Questions and answers on a nanobody against a DUF2281 domain-containing protein

The target is a DUF2281 domain-containing protein from Chloroflexota, and the chain shown may be one domain of it. The binder is a nanobody of 126 residues.

Target sequence: MAVAQPSVMFYEILDFLASLPTPEQIIAFKPSETLDQRLYYLLDQNQHDALTDEERSELDEFLRMNHFMNMLKIRMREKLAAS

Starting nanobody: EVQLVESGGGLVQAGDSLRLSCTASGRTFGILSMAWFRQAPGKEREFVSVISRVDGSTDYADSVRGRFSISADSAKNTVYLQMNSLKPEDTAVYYCAVSNDFLLNVVRSPLAIDHWGQGTQVTVSS

Here is the predicted structure of the unmutated complex.
């Protein structure tokens, strides 16, 4: 029943979507380079079975957020193709 | 910007093997899977194989399962496609592709691909 603290990536996506982006802007969305470096570190730790419980939770959230944005991009590509 | 460089295509005879490689460079932010697609003359681009950078899992199109093998060198942002027992119907331009999604069933769709390579021709003569 505990609610996890939202990550920096969650707020970055939230702020982006609140700006009412166009389909083209959604397709072009990229999280910050700082988040890229953090994700790379977490993936490397995962491959070596070296994640702490906190880092596992952080990686899982990155993966969910990436998946969410990717599904949104797919919907935007479909929308633009139907136009 | 991400750049994808494919190599290893060529002309071979049925039954032969080829190994394709693709190296990603530039801003590789969020690349969580690397894949191969192919396009035969007069056909739409179709999925061949994918590998996850998260857990190393793989998937294959039914037409190539058991004959093709995908692998990656994560330290070099490089993906390989080992193609064995080649058939004339494997003739196509093969494209390297990358996605920011790790779910392999999603990445089978071209709509899930963030960047495409220029392609390398594979021709299998009978």
């Amino acid at each position: 029943m505990a609610v996890a603290q939202p990550s920096v990536m969650f707020y970055e996506i939230l702020d982006f979507l609140a700006s009412l982006p166009t389909p083209e802007q959604i397709i072009a969305f990229k999280p910050s380079e700082t988040l890229d470096q953090r994700l790379y570190y977490l993936l490397d730790q995962n491959q070596h079975d070296a994640l702490t419980d906190e880092e596992r939770s952080e990686l899982d959230e990155f993966l969910r957020m990436n998946h969410f944005m990717n599904m949104l991009k797919i919907r935007m590509r479909e929308k633009l193709a139907a136009s | 910007e991400v750049q994808l460089v494919e190599s290893g295509g060529g002309l071979v005879q049925a039954g032969d093997s080829l190994r394709l490689s693709c190296t990603a460079s530039g801003r590789t932010f969020g690349i969580l899977s690397m894949a191969w697609f192919r396009q035969a003359p007069g056909k739409e681009r179709e999925f061949v194989s994918v590998i996850s950078r998260v857990d190393g899992s793989t998937d294959y199109a039914d037409s190539v399962r058991g004959r093709f093998s995908i692998s990656a060198d994560s330290a070099k942002n490089t993906v390989y496609l080992q193609m064995n027992s080649l058939k004339p119907e494997d003739t196509a331009v093969y494209y390297c592709a990358v996605s920011n999604d790790f779910l392999l069933n999603v990445v089978r769709s071209p709509l899930a691909i963030d960047h495409w390579g220029q392609g390398t021709q594979v021709t299998v003569s009978s």

Where does the nanobody sit? It covers a mostly helical surface of the target: a loop at Lys30 to Ser32, a helical stretch from Glu33 to Leu43 with Asn46 close by, and a helical face running from Leu63 to Glu78. Leucines and Ile74 supply greasy patches, while Glu33, Asp36, Arg77 and Glu78 supply charge. In the starting model, CDR1 meets Pro31 and Asp36, CDR2 meets Leu43, Asn46 and Leu63, and CDR3 lies along His67, Asn70, Ile74 and Arg77. Binder residues are numbered sequentially, not by an antibody scheme. Every structure here is a model, and every verdict on binding comes from a computed score of the interface, not from an experiment.

1. What happens if a CDR2 valine grows by one carbon, Val54→Ile? Val54 packs against the target's Leu43 and Leu63, and its backbone hydrogen-bonds to Asn46. This mutant comes out behind in the prediction, so the starting design remains the running best. The model settles on no trustworthy placement for Ile54, so there are no contacts to read. The extra bulk may simply fit poorly between the two leucines.

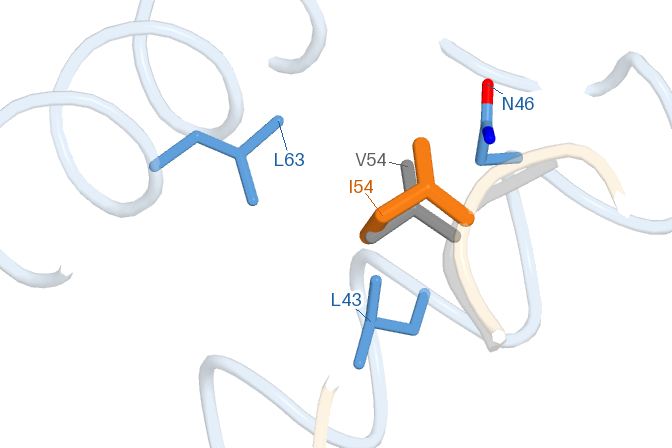
Close-up of Val54→Ile, with the old side chain in gray, the new one in orange and the target's Leu43, Asn46 and Leu63 in blue. Each close-up shows one of several predicted models, with close polar atoms joined by dashes; the description keeps to bonds found in a majority of the models.

2. Can a small CDR3 residue be enlarged, Ala112→Val? Ala112 rests on the target's Ile74. The substitution is expected to hurt, and the running best stays as it is. Again the modelled pose is too uncertain to interpret. Valine is as nonpolar as alanine, so if the side chain is to blame, size is a likelier cause than polarity.

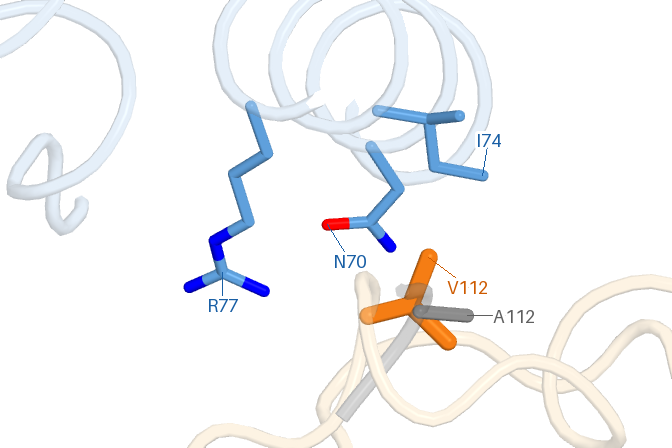
Close-up of Ala112→Val, with the target's Asn70, Ile74 and Arg77.

3. Does the long, charged side chain of Arg53 in CDR2 matter, or will Arg53→Ala do? The listed contact of Arg53 is a backbone hydrogen bond to the target's Gln47. Predicted affinity is essentially unchanged, and the substitution is not carried forward. Ala53 makes the same backbone bond, which suggests that the arginine side chain contributes little here.

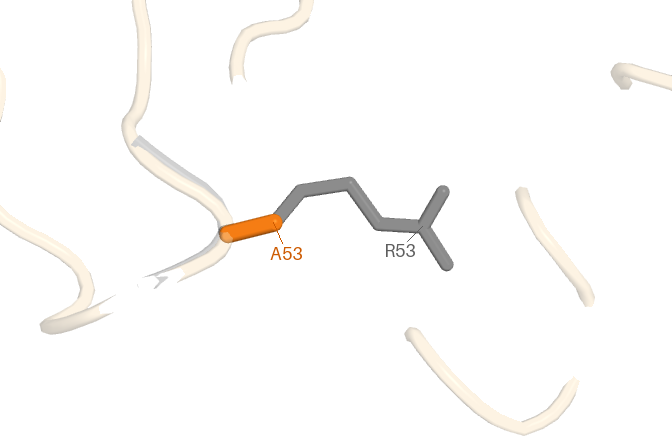
Close-up of Arg53→Ala, where no target residue is close enough to be drawn.

4. What does one more carbon do to an acidic residue in CDR3, Asp101→Glu? Asp101 hydrogen-bonds to the target's His67 and Asn70 and packs on both. The modelled interface improves, and this mutant becomes the running best. Glu101 keeps the packing and the bond to His67, though its bond to Asn70 is not seen in this model. Nearby, Asn100 gains hydrogen bonds to Asn66 and Asn70. The longer side chain keeps its negative charge and may let the loop settle more favorably.

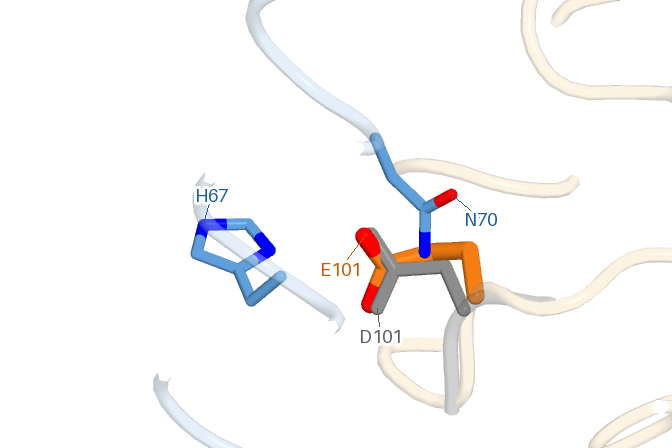
Close-up of Asp101→Glu, with the target's His67 and Asn70.

5. Could an aromatic ring find more to hold at position 112, through Ala112→Tyr? Alanine still touches only Ile74. Predicted affinity is lower, and the running best is kept. Tyr112 does reach both Asn70 and Ile74, but Asn100 loses its backbone bond to Asn70, Glu101 its packing on Asn70, and Leu111 its packing on Glu78. The bulky ring probably displaces its neighbors.

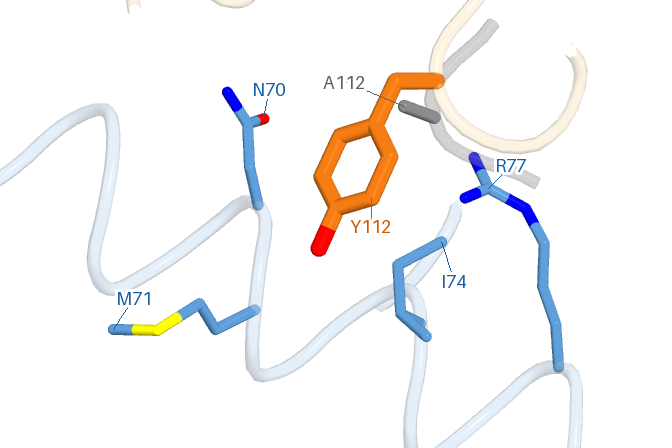
Close-up of Ala112→Tyr, with the target's Asn70, Met71, Ile74 and Arg77.

6. How much does the interface rely on an aromatic residue in CDR1, if Phe29→Ser removes it? Phe29 packs on the target's Asp36, Gln37 and Tyr40. The prediction calls it roughly a tie, and phenylalanine stays in the running best. Ser29 hydrogen-bonds to Asp36 and still touches Tyr40, so a polar contact may make up for the lost packing.

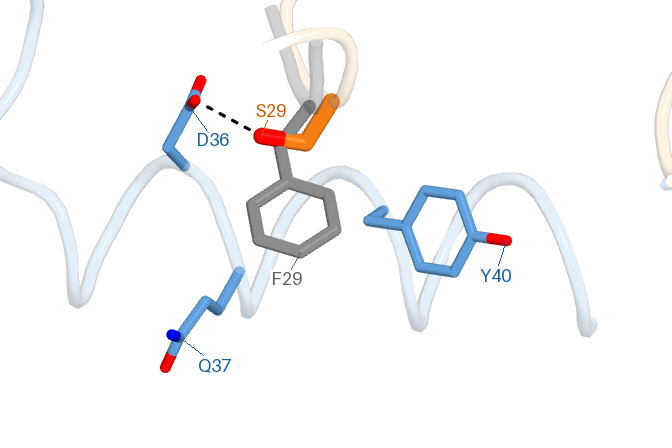
Close-up of Phe29→Ser, with the target's Asp36, Gln37 and Tyr40.

7. What if the same position carries a positive charge, Phe29→Lys? The residue being replaced is again the phenylalanine that lies on Asp36, Gln37 and Tyr40. This mutant comes out ahead in the prediction and becomes the running best. Lys29 packs on Gln37 and Tyr40, yet elsewhere Asn100 loses two hydrogen bonds and Asp114 its salt bridge with Arg77. The contact list therefore does not explain the gain. Lysine's positive charge near the acidic Asp36 is a plausible contributor.

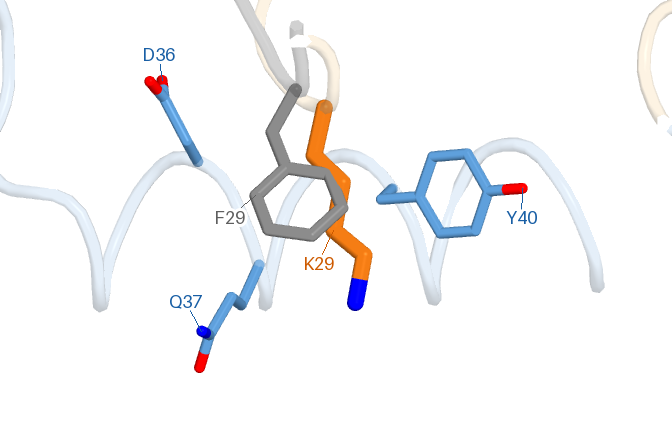
Close-up of Phe29→Lys, with the target's Asp36, Gln37 and Tyr40.

8. Is a full-sized greasy side chain needed at position 111, or is Leu111→Ala enough? Leu111, in CDR3, packs on the target's Ile74, Arg77 and Glu78, and its backbone bonds to Arg77. The modelled interface deteriorates, and the running best is unchanged. Ala111 keeps the backbone bond but touches only Ile74. Lost nonpolar surface is the likely reason, even though Asn100 and Asp114 each regain a contact.

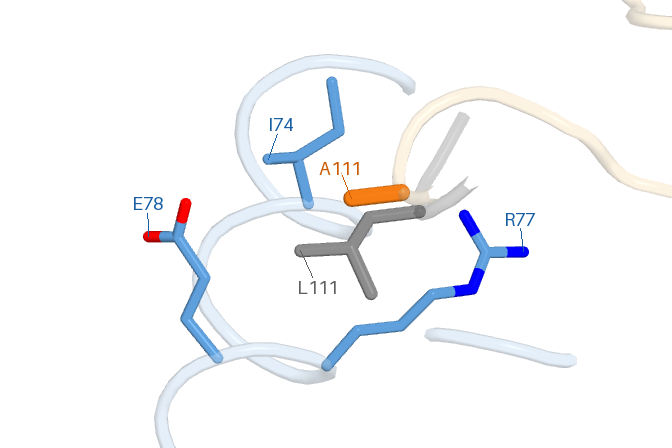
Close-up of Leu111→Ala, with the target's Ile74, Arg77 and Glu78.

9. Will a smaller polar residue serve in CDR3, as in Asn100→Thr? In the running best, the backbone of Asn100 bonds to the target's Asn66 and its side chain to Asn70. Predicted affinity falls sharply, and the substitution is dropped. No reliable pose emerges, so the contacts cannot say why. Threonine lacks asparagine's amide group, which may matter.

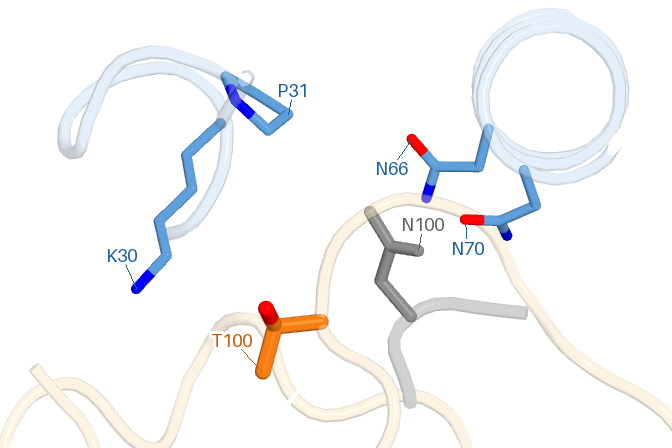
Asn100→Thr laid onto the earlier design's pose, with the target's Lys30, Pro31, Asn66 and Asn70.

10. Does position 29 need lysine's charge, or only its length, as Lys29→Met asks? Lys29 packs on Gln37 and Tyr40. The substitution is expected to hurt, so lysine stays. Met29 touches Asp36 as well as Gln37 and Tyr40, and several CDR3 bonds return, while Arg27 loses its packing on Glu33. With more contacts but a poorer result, the missing positive charge is the likeliest explanation.

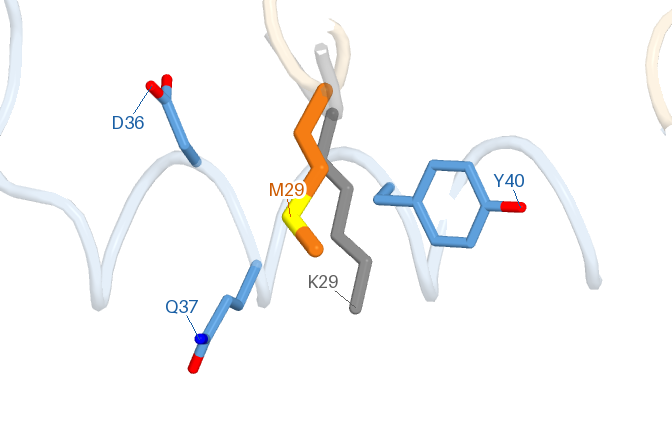
Close-up of Lys29→Met, with the target's Asp36, Gln37 and Tyr40.

11. Can a ring replace the amide at position 100, Asn100→His? Asn100 still offers a backbone bond to Asn66 and a side-chain bond to Asn70. There is next to no change in the prediction, and asparagine is retained. His100 bonds to both target residues through its backbone. The side-chain bond to Asn70 therefore seems replaceable, and its loss alone is a poor explanation for threonine's steep drop.

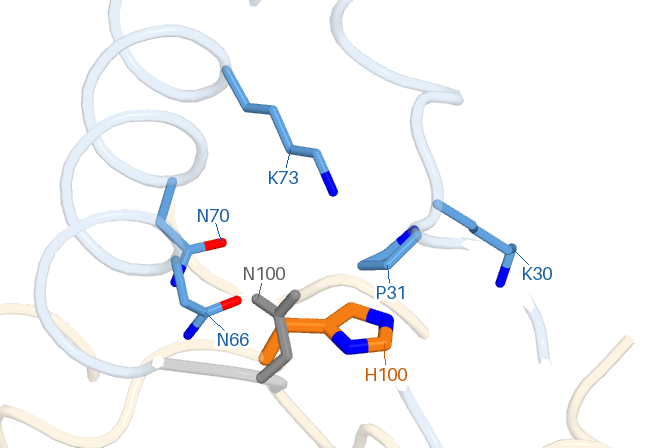
Close-up of Asn100→His, with the target's Lys30, Pro31, Asn66, Asn70 and Lys73.

12. What if the acid at position 101 becomes greasy, Glu101→Ile? Glu101 now hydrogen-bonds to both His67 and Asn70 and packs on them. The computed result is much worse, and the running best stands. The model gives no dependable pose. Isoleucine has neither charge nor hydrogen-bonding groups in its side chain, so it cannot replace those bonds to two polar target residues.

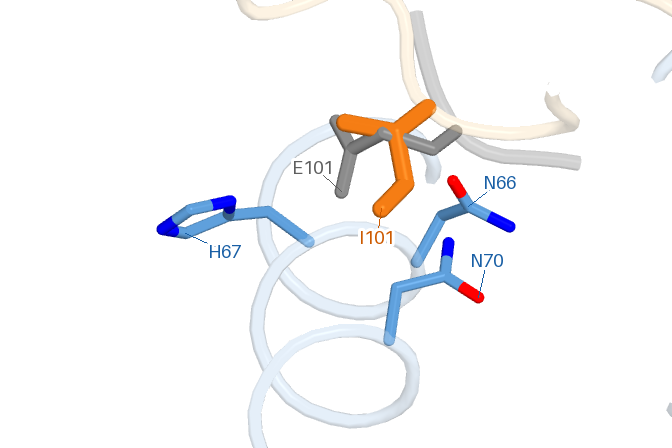
Close-up of Glu101→Ile, with the target's Asn66, His67 and Asn70.

13. Could a charged residue take over from leucine, Leu111→Glu? Leu111 packs on Ile74, Arg77 and Glu78 while its backbone bonds to Arg77. The mutant falls far behind in the prediction and is set aside. Only the backbone bond to Arg77 survives. A negative side chain suits neither the nonpolar Ile74 nor the like-charged Glu78, and no salt bridge to Arg77 appears in the model.

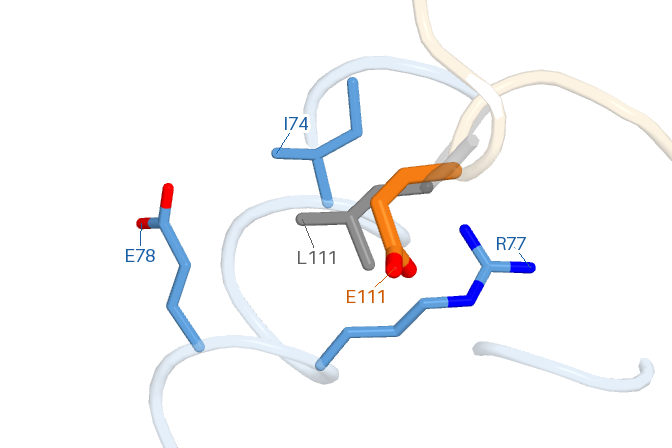
Close-up of Leu111→Glu, with the target's Ile74, Arg77 and Glu78.

14. How much rests on the arginine at the start of CDR1, if Arg27→Ser trims it? Arg27 forms a salt bridge with the target's Asp36, packs on Glu33, and hydrogen-bonds through its side chain to the backbone of Pro31 and Ser32. Predicted affinity is lower, and arginine remains. Ser27 makes only slight contact with Lys30. Two bonds gained in CDR3 evidently do not compensate for the lost charge and reach.

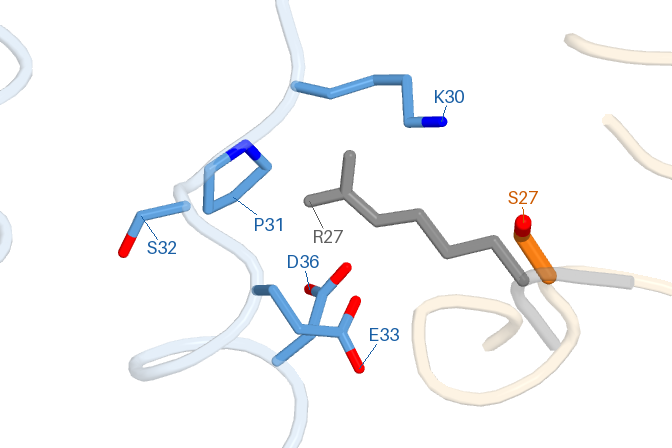
Close-up of Arg27→Ser, with the target's Lys30, Pro31, Ser32, Glu33 and Asp36.

15. Would the largest aromatic residue do better at position 112, Ala112→Trp? Alanine's one listed contact is Ile74. This mutant, too, ranks behind the running best, which does not change. Trp112 spreads over His67, Asn70, Met71 and Ile74, but Arg27, Glu101 and Leu111 each lose a packing contact. As with tyrosine, its bulk seems to gain local contacts at its neighbors' expense.

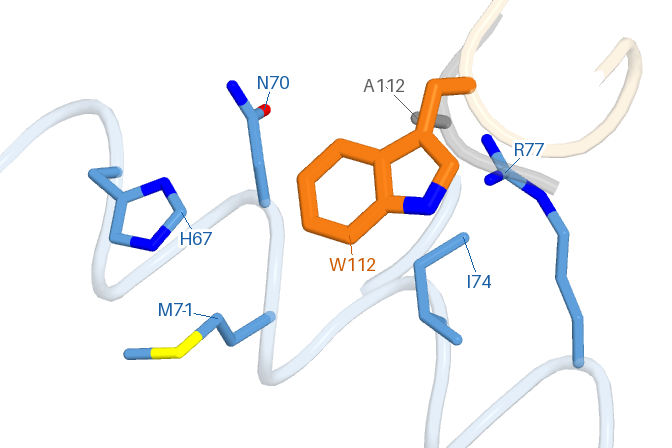
Close-up of Ala112→Trp, with the target's His67, Asn70, Met71, Ile74 and Arg77.

16. Can aromatic packing stand in for charge at position 27, through Arg27→Phe? The arginine holds Asp36, Glu33 and the loop at Pro31 and Ser32. The modelled interface deteriorates, and arginine is kept. Phe27 packs only on Asp36. An uncharged ring cannot form a salt bridge with that acid, which probably matters in this acidic corner.

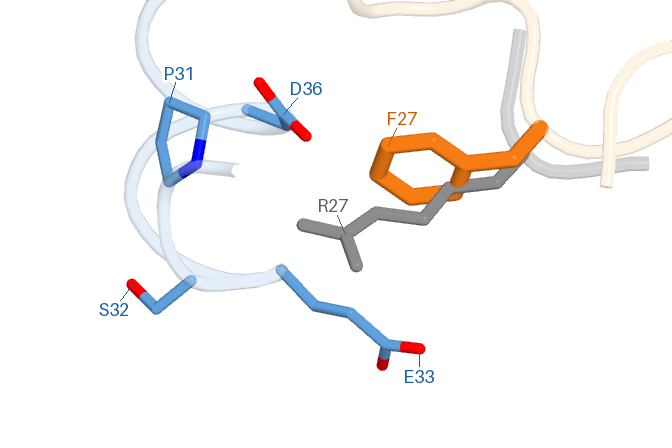
Close-up of Arg27→Phe, with the target's Pro31, Ser32, Glu33 and Asp36.

17. Does a polar side chain suit the middle of CDR3, Val106→Gln? Val106 packs on the target's Met71. The prediction puts this mutant behind, and valine stays. Gln106 touches His67 instead, and Glu101 loses its hydrogen bond to Asn70. Trading a nonpolar side chain for a polar one gives up a good match to Met71, a likely part of the cost.

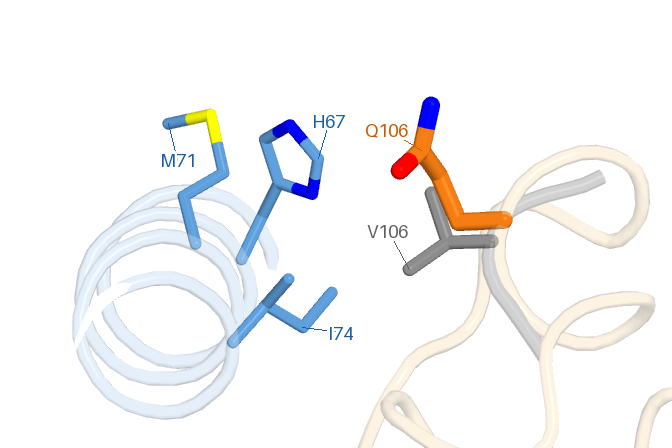
Close-up of Val106→Gln, with the target's His67, Met71 and Ile74.

18. What follows when a large CDR3 ring gives way to a compact one, Phe102→Pro? Phe102 packs on the target's Leu63. Predicted affinity is higher, and the substitution is carried forward as the running best. Pro102 still packs on Leu63 and also meets His67. Its smaller, nonpolar side chain may fit this spot better, though one added contact may not account for the whole gain.

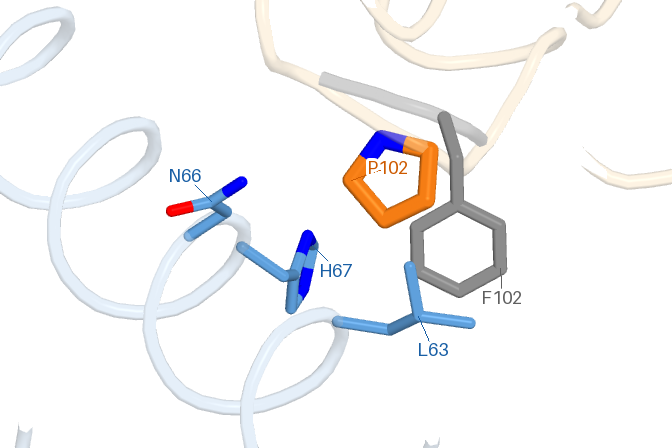
Close-up of Phe102→Pro, with the target's Leu63, Asn66 and His67.

Which design finishes as the overall best? It is the last mutant, which carries Asp101→Glu, Phe29→Lys and Phe102→Pro, and it is predicted to bind far better than the starting nanobody.

Final nanobody: EVQLVESGGGLVQAGDSLRLSCTASGRTKGILSMAWFRQAPGKEREFVSVISRVDGSTDYADSVRGRFSISADSAKNTVYLQMNSLKPEDTAVYYCAVSNEPLLNVVRSPLAIDHWGQGTQVTVSS

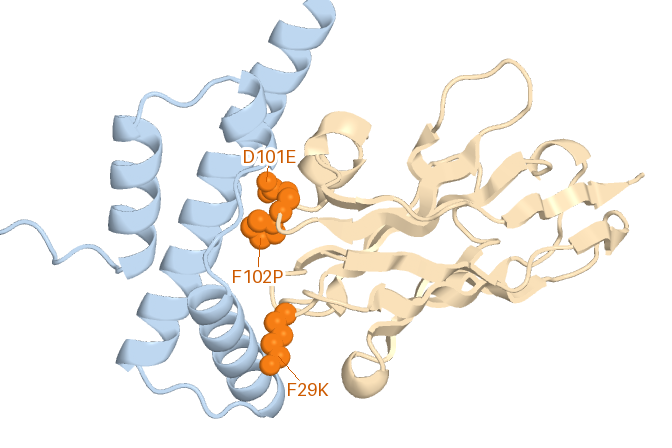
The whole final complex, with the target in pale blue, the binder in pale orange and the side chains that differ from the start as orange spheres.

What does this target want from a binder? In CDR1, the predictions favor positive charge facing Glu33 and Asp36: arginine at 27 is preferred to serine or phenylalanine, and lysine at 29 to phenylalanine or methionine. In CDR2, they favor valine over isoleucine at 54, beside Leu43 and Leu63, while the side chain at 53 seems to matter little.

CDR3 carries much of the interface. An acid at 101 suits His67 and Asn70, with glutamate ahead of aspartate and isoleucine far behind. Position 100 accepts asparagine or histidine but not threonine, for reasons the contacts leave open. Leucine at 111 provides the nonpolar bulk that Ile74 calls for; alanine is too small, and glutamate is worse still. Proline at 102 is favored over phenylalanine beside Leu63, and valine at 106 over glutamine near Met71.

The main things to avoid are bulk at 112, where valine, tyrosine and tryptophan all rank below alanine, and the loss of charge at 27, 29 or 101. A longer contact list is no guarantee either: several mutants gain contacts and still fall behind. All of this describes what the predictions favor, and whether any of these nanobodies really binds remains unknown.